Biochemist: How does the starting nanobody sit on its target, a bacterial SCP2 domain-containing protein?

Target: MRVAVFPSDEWLRIYRDRINGSHEYREAALQWEGGIAFVFEAEPNKGVPDDLWAWMDLWHGECRDAHMIEPDGGAAAPYVIRAPYTRWKDVLHGDLDPVKGMMQGKLKLQGDLPTIIRYVRAANELVHLTMTVPTEFLDEAYAR

Starting nanobody: EVQLVESGGGLVQAGGSLRLSCVASGIIRSNGIMAWYRQPPGNERDWVATIGSSSTRYADSVKGRFTVSRDNAKNTLYLQMNSLEPEDTATYYCWDNYNIIWGQGTLVTVSS

A model of the two together, with the target as the first chain:
């Protein structure tokens, strides 16, 4: 099974497949409507020389699309979540719960937080599924 | 497959100027994020400048002296380096964020 760099188009393609194969996610997110833009804020000496943007089209228990985007393409998303790249790495390692992180301001949300809180089971499954993707982190690829 | 090749390095006296080029052989994103980094002898690689779709960014140590630009028709990224100081001595590398690839580097030596 190939290792994909987080974040990248390839990583997101694999992640989309994991999401769409999860019965737990489908049940928890059955009523969810709204795509999410994720912003990996720049850390140049970690291989992130400018903000990177990802888009995930989450709708009724499915991920209909997932890929890297340019910043102007994600600004109007129903939900935009921003944090430094290394904070997202902490999420993928299970060291930062993203819903708690949004409540504490460690992840900056543009969008309706009460709605996200109602879907905490879905959020938990999304984090679990990131851990199933064979991953090389961008800062590690950069350092090679 | 994309390869990045830097050129334009050399020996220059303090106060001088050099222009570095990074030519991509293959398909690169015309608005993609590309950056210059440098590695001084015996030290870690350090970020210098970034060019994105609509903006440029610079490390504090080079602001006002260095300018990053690109020519999409030639698949080339440039770094214009003015008012060079001995502390600018380093191997300069080009980075393409989309393809996650480094160039081989070009050495700049600034003598006092």

Structural biologist: Every structure and outcome here is computed rather than measured. Numbering runs sequentially along each chain, without an antibody scheme.

The nanobody cradles a target loop. Binder Ala35, Thr50 and Trp95 surround target Pro49, whose backbone hydrogen-bonds with binder Thr50 and Arg57. In the binder's framework, Tyr37, Asp46 and Trp47 hold target Pro44 and Asn45. Nearby, binder Trp95, Ile100 and Trp102 cover a helical patch formed by target Leu138 and Tyr142.

Biochemist: With that design as the incumbent, what does Thr50Tyr/Ser53Glu do?

Structural biologist: Binder Thr50, in CDR2, both packs against and hydrogen-bonds to target Pro49, while binder Ser53 grazes target Glu70. Predicted binding is far weaker, and no reliable pose emerges. Tyrosine may be too large for threonine's place, though either replacement could be responsible.

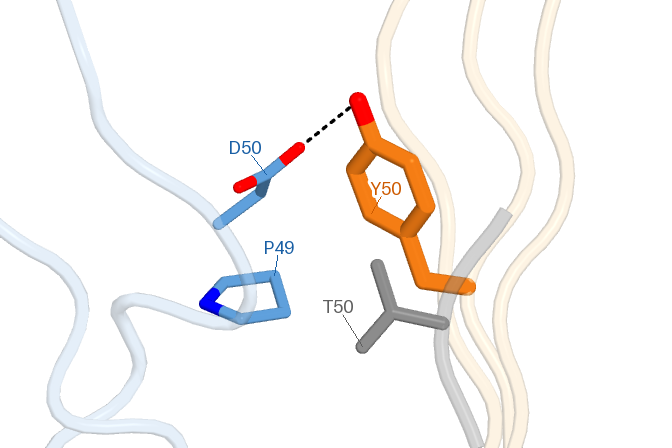
Thr50Tyr beside target Pro49 and Asp50, with the old side chain gray, the new one orange and target residues blue. These views use one predicted model apiece and draw its polar contacts as dashes; a bond that most other predictions lack is treated as absent in the text.

Biochemist: What about Arg29Asn/Ile33Leu in CDR1?

Structural biologist: Binder Arg29 brushes target Asp9, and binder Ile33 rests against target Asp50. The variant underperforms badly in silico. The leucine still meets Asp50, while the asparagine has no steady partner. Such small contact changes don't explain so large a drop.

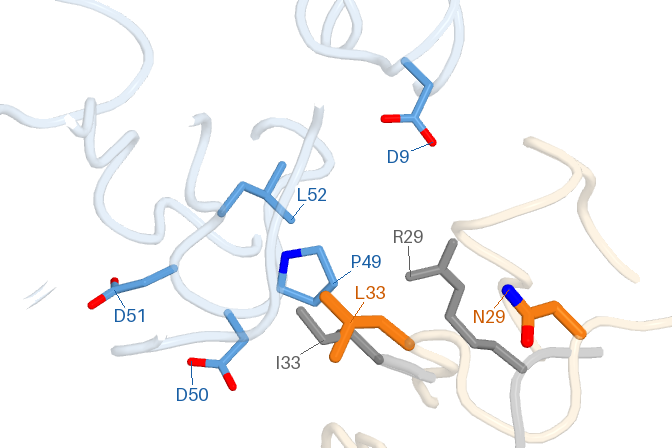
Arg29Asn/Ile33Leu with target Asp9 and the loop from Pro49 to Asp51.

Biochemist: And Arg57Ser/Asn97Glu?

Structural biologist: Binder Arg57 bonds to the backbone of target Pro49; binder Asn97, in CDR3, lightly touches target Gly47, Pro49, Leu52 and Leu138. Computed binding goes down sharply, leaving the placement uncertain. Serine probably lacks arginine's reach, and glutamate may bring charge into a largely nonpolar spot.

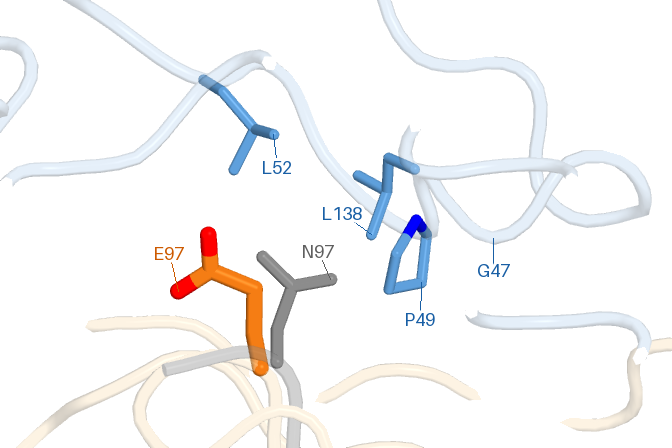
Asn97Glu, overlaid on the incumbent's pose, among target Gly47, Pro49, Leu52 and Leu138.

Biochemist: How does Thr50Asp/Arg57Lys fare?

Structural biologist: Both original side chains hydrogen-bond to the backbone of target Pro49. This is a much poorer predicted binder, with no dependable pose. Charged aspartate cannot donate threonine's hydrogen bond and might repel target Asp50, but this variant alone doesn't show which replacement is at fault.

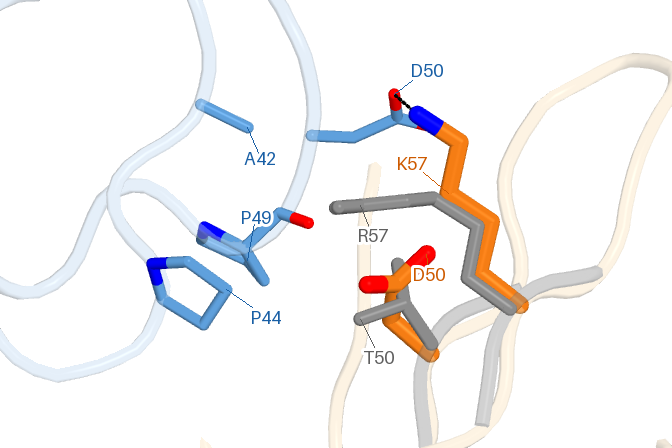
Thr50Asp/Arg57Lys near target Pro44, Pro49 and Asp50.

Biochemist: What happens with Asn31Val/Ile33Trp?

Structural biologist: In the binder's CDR1, Asn31 skims target Glu70 and Ile33 lies against target Asp50. The pair is expected to hurt greatly. The nanobody can't be placed with confidence, perhaps because tryptophan's broad ring crowds the target loop.

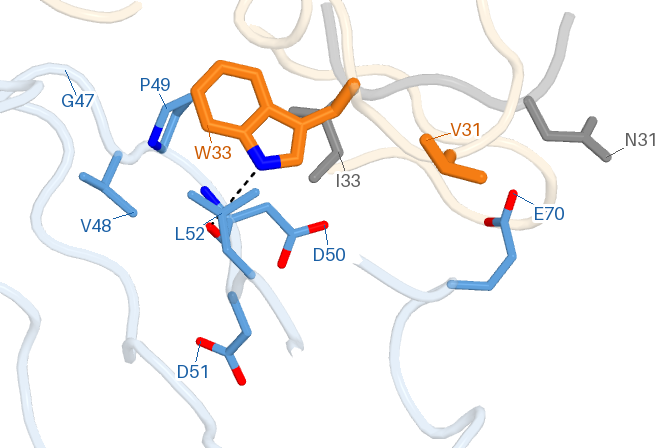
Asn31Val/Ile33Trp with target Pro49, Asp50 and Glu70.

Biochemist: Suppose the replacements are Thr50Tyr/Asn97Leu?

Structural biologist: Binder Thr50 holds target Pro49, which binder Asn97 only brushes. Predicted binding is again far weaker, without a trustworthy pose. Tyr50 has now fared poorly with different partners, which casts suspicion on its bulk without clearing the leucine.

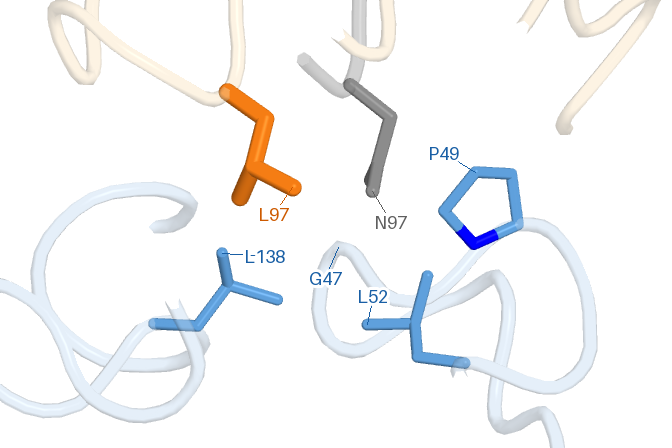
Asn97Leu among target Gly47, Pro49, Leu52 and Leu138.

Biochemist: And Ser53Leu/Arg57Leu, both in CDR2?

Structural biologist: The serine just reaches target Glu70, and the arginine bonds to target Pro49. Computed binding goes down steeply, and the pose is unresolved. Leucine's side chain cannot hydrogen-bond, so losing that polar link is a plausible cause.

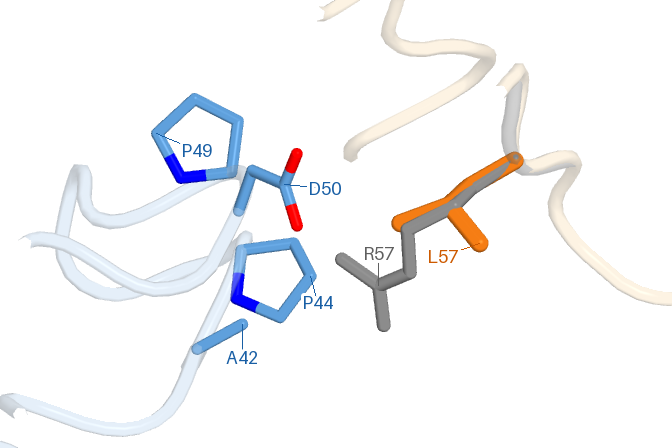
Arg57Leu, overlaid on the incumbent's pose, near target Pro44, Pro49 and Asp50.

Biochemist: What does Thr50Ile/Asn97Phe give?

Structural biologist: Binder Thr50 offers its hydroxyl to target Pro49, and binder Asn97 sits loosely by target Pro49 and Leu138. The variant underperforms heavily in silico, with no convincing placement. Isoleucine keeps threonine's branching but lacks the hydroxyl, and phenylalanine may overfill its space.

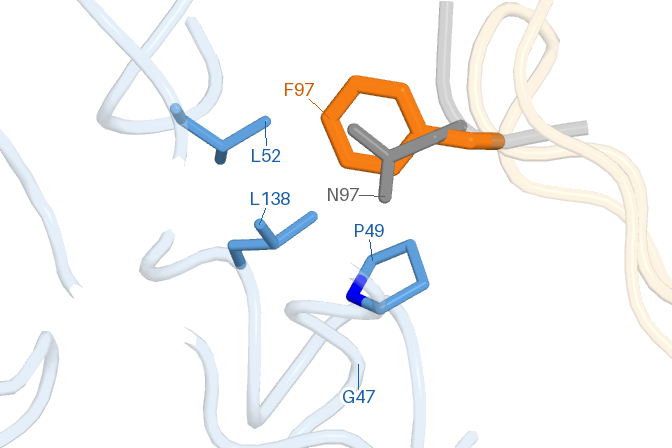
Asn97Phe among target Gly47, Pro49, Leu52 and Leu138.

Biochemist: How about Arg29Lys/Arg57Lys?

Structural biologist: Binder Arg29 grazes target Asp9, and binder Arg57 bonds to the target backbone at Pro49. Predicted binding is stronger, and this variant becomes the incumbent. Lys57 forms a salt bridge with target Asp50, whereas Lys29 merely brushes target Glu70. The charge pair is the likelier explanation, although it isn't isolated. This also suggests that aspartate is the problem in Thr50Asp/Arg57Lys.

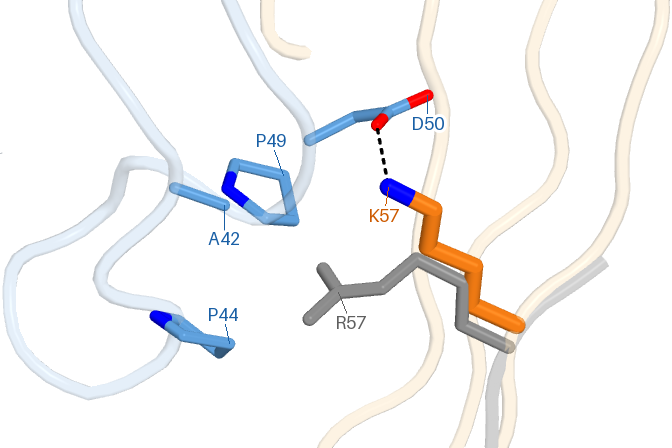
Arg57Lys near target Pro44, Pro49 and Asp50.

Biochemist: Keeping both lysines, what does Asn31Ser/Ile100Leu do?

Structural biologist: Binder Asn31 now has no steady partner, while Ile100, in CDR3, packs against target Val5 and Leu138. Computed binding goes down. Leu100 keeps only target Val5, and Ser31 skims target Glu70. Binder Ile33 gains contact with target Pro49, but binder Trp95 loses target Pro49 and Leu138, and binder Arg45 loses its bond to target Tyr142. Leucine's different branching may unsettle the neighbouring packing.

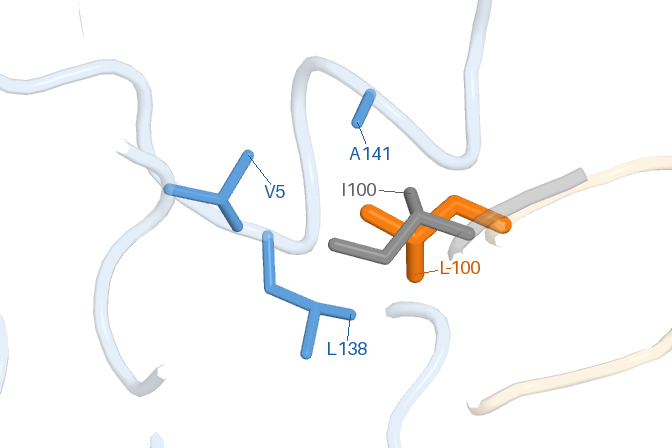
Ile100Leu with target Val5, Leu138 and Ala141.

Biochemist: And Asn31Gly/Ser55Thr?

Structural biologist: Binder Asn31 makes no lasting contact, and binder Ser55 lightly touches target Asp50. Predicted binding is essentially unchanged, so the incumbent stays. Thr55 hydrogen-bonds to target Asp50, while the glycine remains unengaged. An exposed hydrogen bond may gain little over bonds to water.

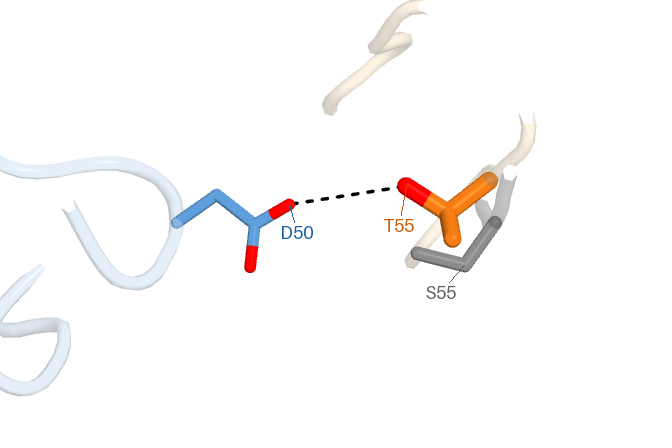
Ser55Thr beside target Asp50.

Biochemist: What follows from Lys29Arg/Lys57Val?

Structural biologist: Binder Lys29 brushes target Glu70, and binder Lys57 pairs with target Asp50. The result is a far poorer predicted binder with no reliable pose. Since Arg29 simply restores the starting residue, valine is the likely cause: it supplies neither lysine's salt bridge nor arginine's hydrogen bond.

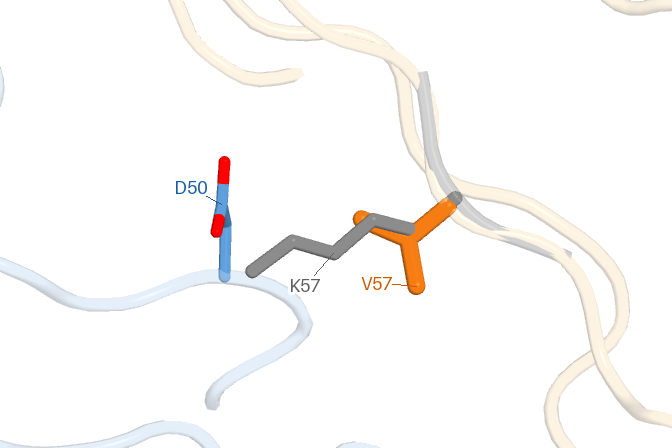
Lys57Val, overlaid on the incumbent's pose, beside target Asp50.

Biochemist: What about Ser53Asn/Trp95Lys?

Structural biologist: Binder Ser53 grazes target Glu70 and Pro71, while Trp95, in CDR3, spans target Pro49, Leu138 and Tyr142. These replacements are expected to hurt severely, and no clear pose remains. A flexible, charged lysine probably cannot stand in for a ring that bridges the target's loop and helix.

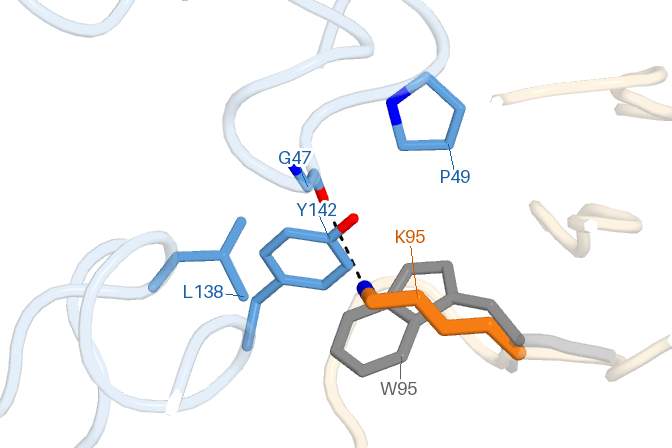
Trp95Lys among target Pro49, Leu138 and Tyr142.

Biochemist: How does Tyr98Arg/Ile100Leu, in CDR3, compare?

Structural biologist: Binder Tyr98 just reaches target Asp9, and binder Ile100 rests on target Val5 and Leu138. In silico, the variant underperforms by a wide margin. Arg98 finds no lasting partner, so no salt bridge with target Asp9 appears. Leu100 meets target Val5, Leu138 and Ala141, yet binder Trp95 loses target Pro49 and Leu138, and binder Arg45 loses its bond to target Tyr142. The same losses accompany Asn31Ser/Ile100Leu, which points to the shared leucine; the arginine may add to the damage.

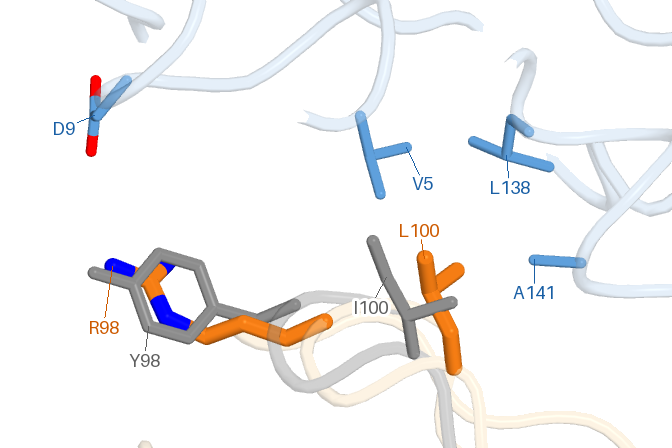
Tyr98Arg/Ile100Leu with target Val5, Asp9, Leu138 and Ala141.

Biochemist: And Ala35Ser/Ser53Asn?

Structural biologist: Binder Ala35, in CDR1, sits against target Pro49, with binder Ser53 at the rim by target Glu70 and Pro71. Computed binding goes down sharply. Ser35 still meets target Pro49 and Asn53 skims target Glu70, but binder Thr50 loses its bond to that proline and binder Trp95 its packing there. An added hydroxyl may disturb the snug fit, though Asn53, also present in Ser53Asn/Trp95Lys, could contribute.

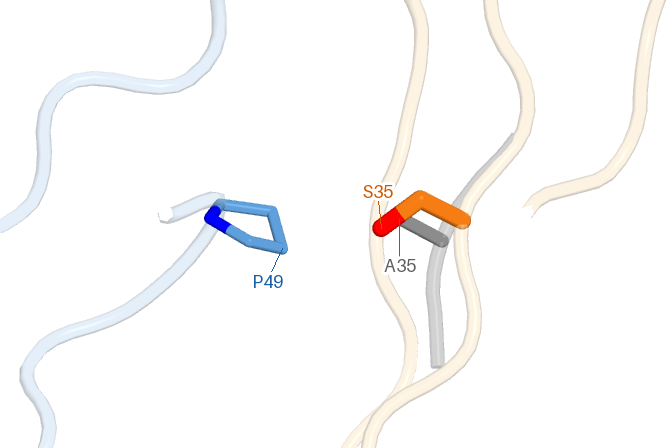
Ala35Ser beside target Pro49.

Biochemist: What does Gly52Asn/Ser54Gly do?

Structural biologist: Both lie in the binder's CDR2, and neither Gly52 nor Ser54 touches the target consistently. The variant outperforms the incumbent in silico and takes its place. Asn52 packs against and hydrogen-bonds to target Asp50, while Gly54 stays out of contact. A side chain where glycine has none probably helps by adding close packing along with the bond, whereas Thr55 adds only a bond. The new glycine might also ease the loop's turn, so the credit can't be divided.

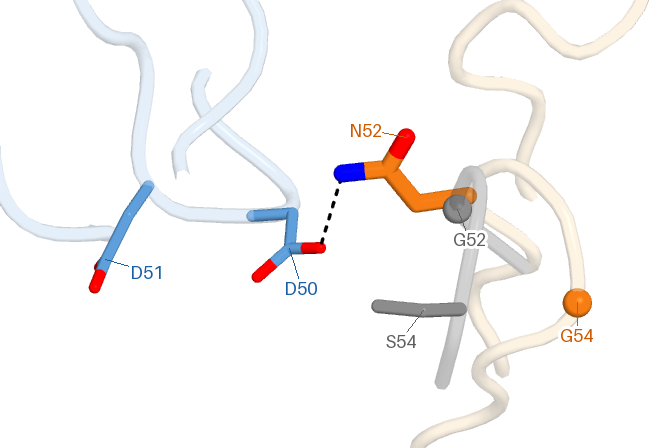
Gly52Asn/Ser54Gly near target Asp50 and Asp51.

Biochemist: Carrying those forward, what about Ala35Gly/Tyr98Trp?

Structural biologist: The methyl group of binder Ala35 lies against target Pro49, and binder Tyr98 brushes target Asp9. Predicted binding is much weaker. Gly35 has no steady contact, while Trp98 grazes target Asp9 just as tyrosine does. Removing the methyl probably leaves a gap beside the proline, although the tryptophan can't be excluded as a cause.

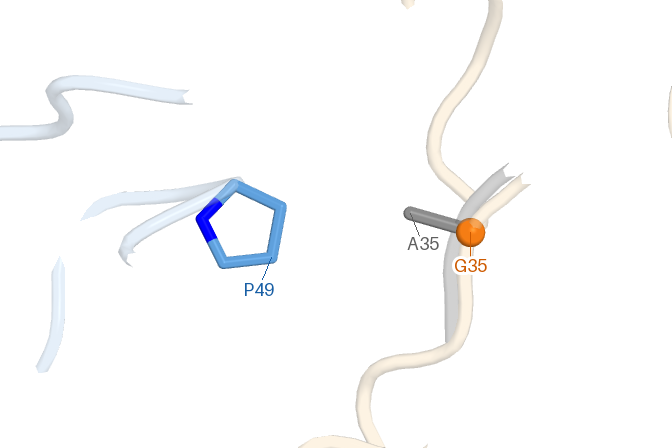
Ala35Gly beside target Pro49.

Biochemist: And Thr50Ile/Tyr98Phe?

Structural biologist: Binder Thr50 packs against target Pro49 and bonds to its backbone; binder Tyr98 skims target Asp9. The pair is expected to hurt greatly. Ile50 rests on target Pro44 and Pro49 without the hydrogen bond, and Phe98 has no lasting partner. Binder Asn97 gains packing against target Pro49, but binder Ala35 loses it. Extra nonpolar contact apparently doesn't make up for threonine's hydroxyl and fit, consistent with Thr50Ile/Asn97Phe.

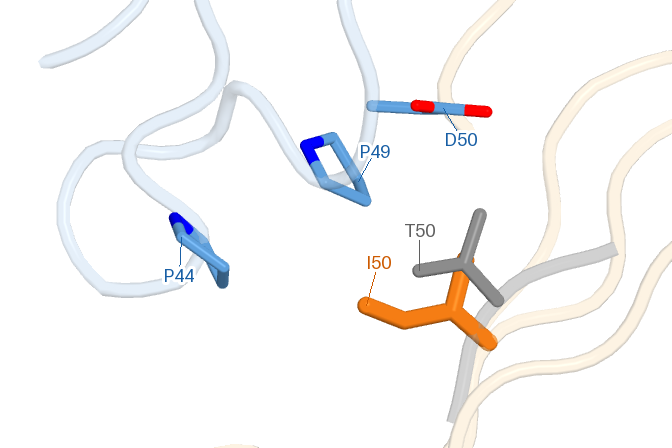
Thr50Ile near target Pro44, Pro49 and Asp50.

Biochemist: Which design comes out best overall?

Structural biologist: The one carrying Arg29Lys/Gly52Asn/Ser54Gly/Arg57Lys. It is a far better predicted binder than the starting nanobody, and its interface is modelled with confidence.

Final nanobody: EVQLVESGGGLVQAGGSLRLSCVASGIIKSNGIMAWYRQPPGNERDWVATINSGSTKYADSVKGRFTVSRDNAKNTLYLQMNSLEPEDTATYYCWDNYNIIWGQGTLVTVSS

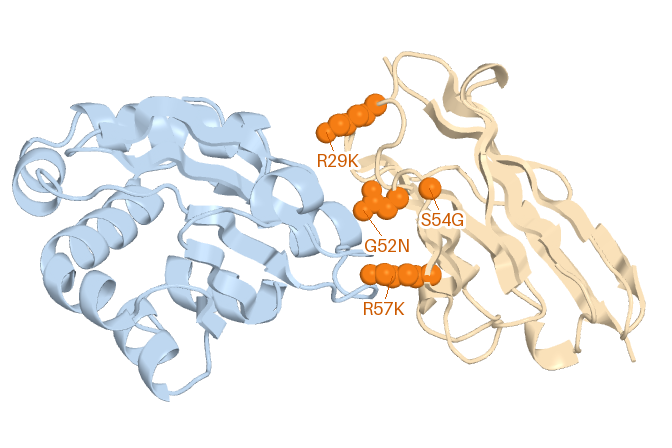
The whole final complex, with the target pale blue, the binder pale orange and the side chains that differ from the start as orange spheres.

Biochemist: So what does this target want from a binder?

Structural biologist: The predictions favor a close fit around target Pro49: a methyl group from binder Ala35, a small hydrogen-bond donor in binder Thr50, and a broad ring in binder Trp95. At target Asp50, they favor packing from binder Ile33, a hydrogen bond from binder Asn52 and positive charge from binder Lys57. Branched binder Ile100 covers target Val5 and Leu138. The binder's framework residues Tyr37, Arg45, Asp46, Trp47 and Trp102 hold target Pro44, Asn45 and Tyr142, though no variant tests them.

On the binder, the predictions disfavor tyrosine, aspartate or isoleucine at position 50, shorter uncharged side chains at 57, serine or glycine at 35, leucine or tryptophan at 33, lysine at 95 and leucine at 100. Because the replacements all come in pairs, each of those preferences is an inference, best supported at positions 50 and 57.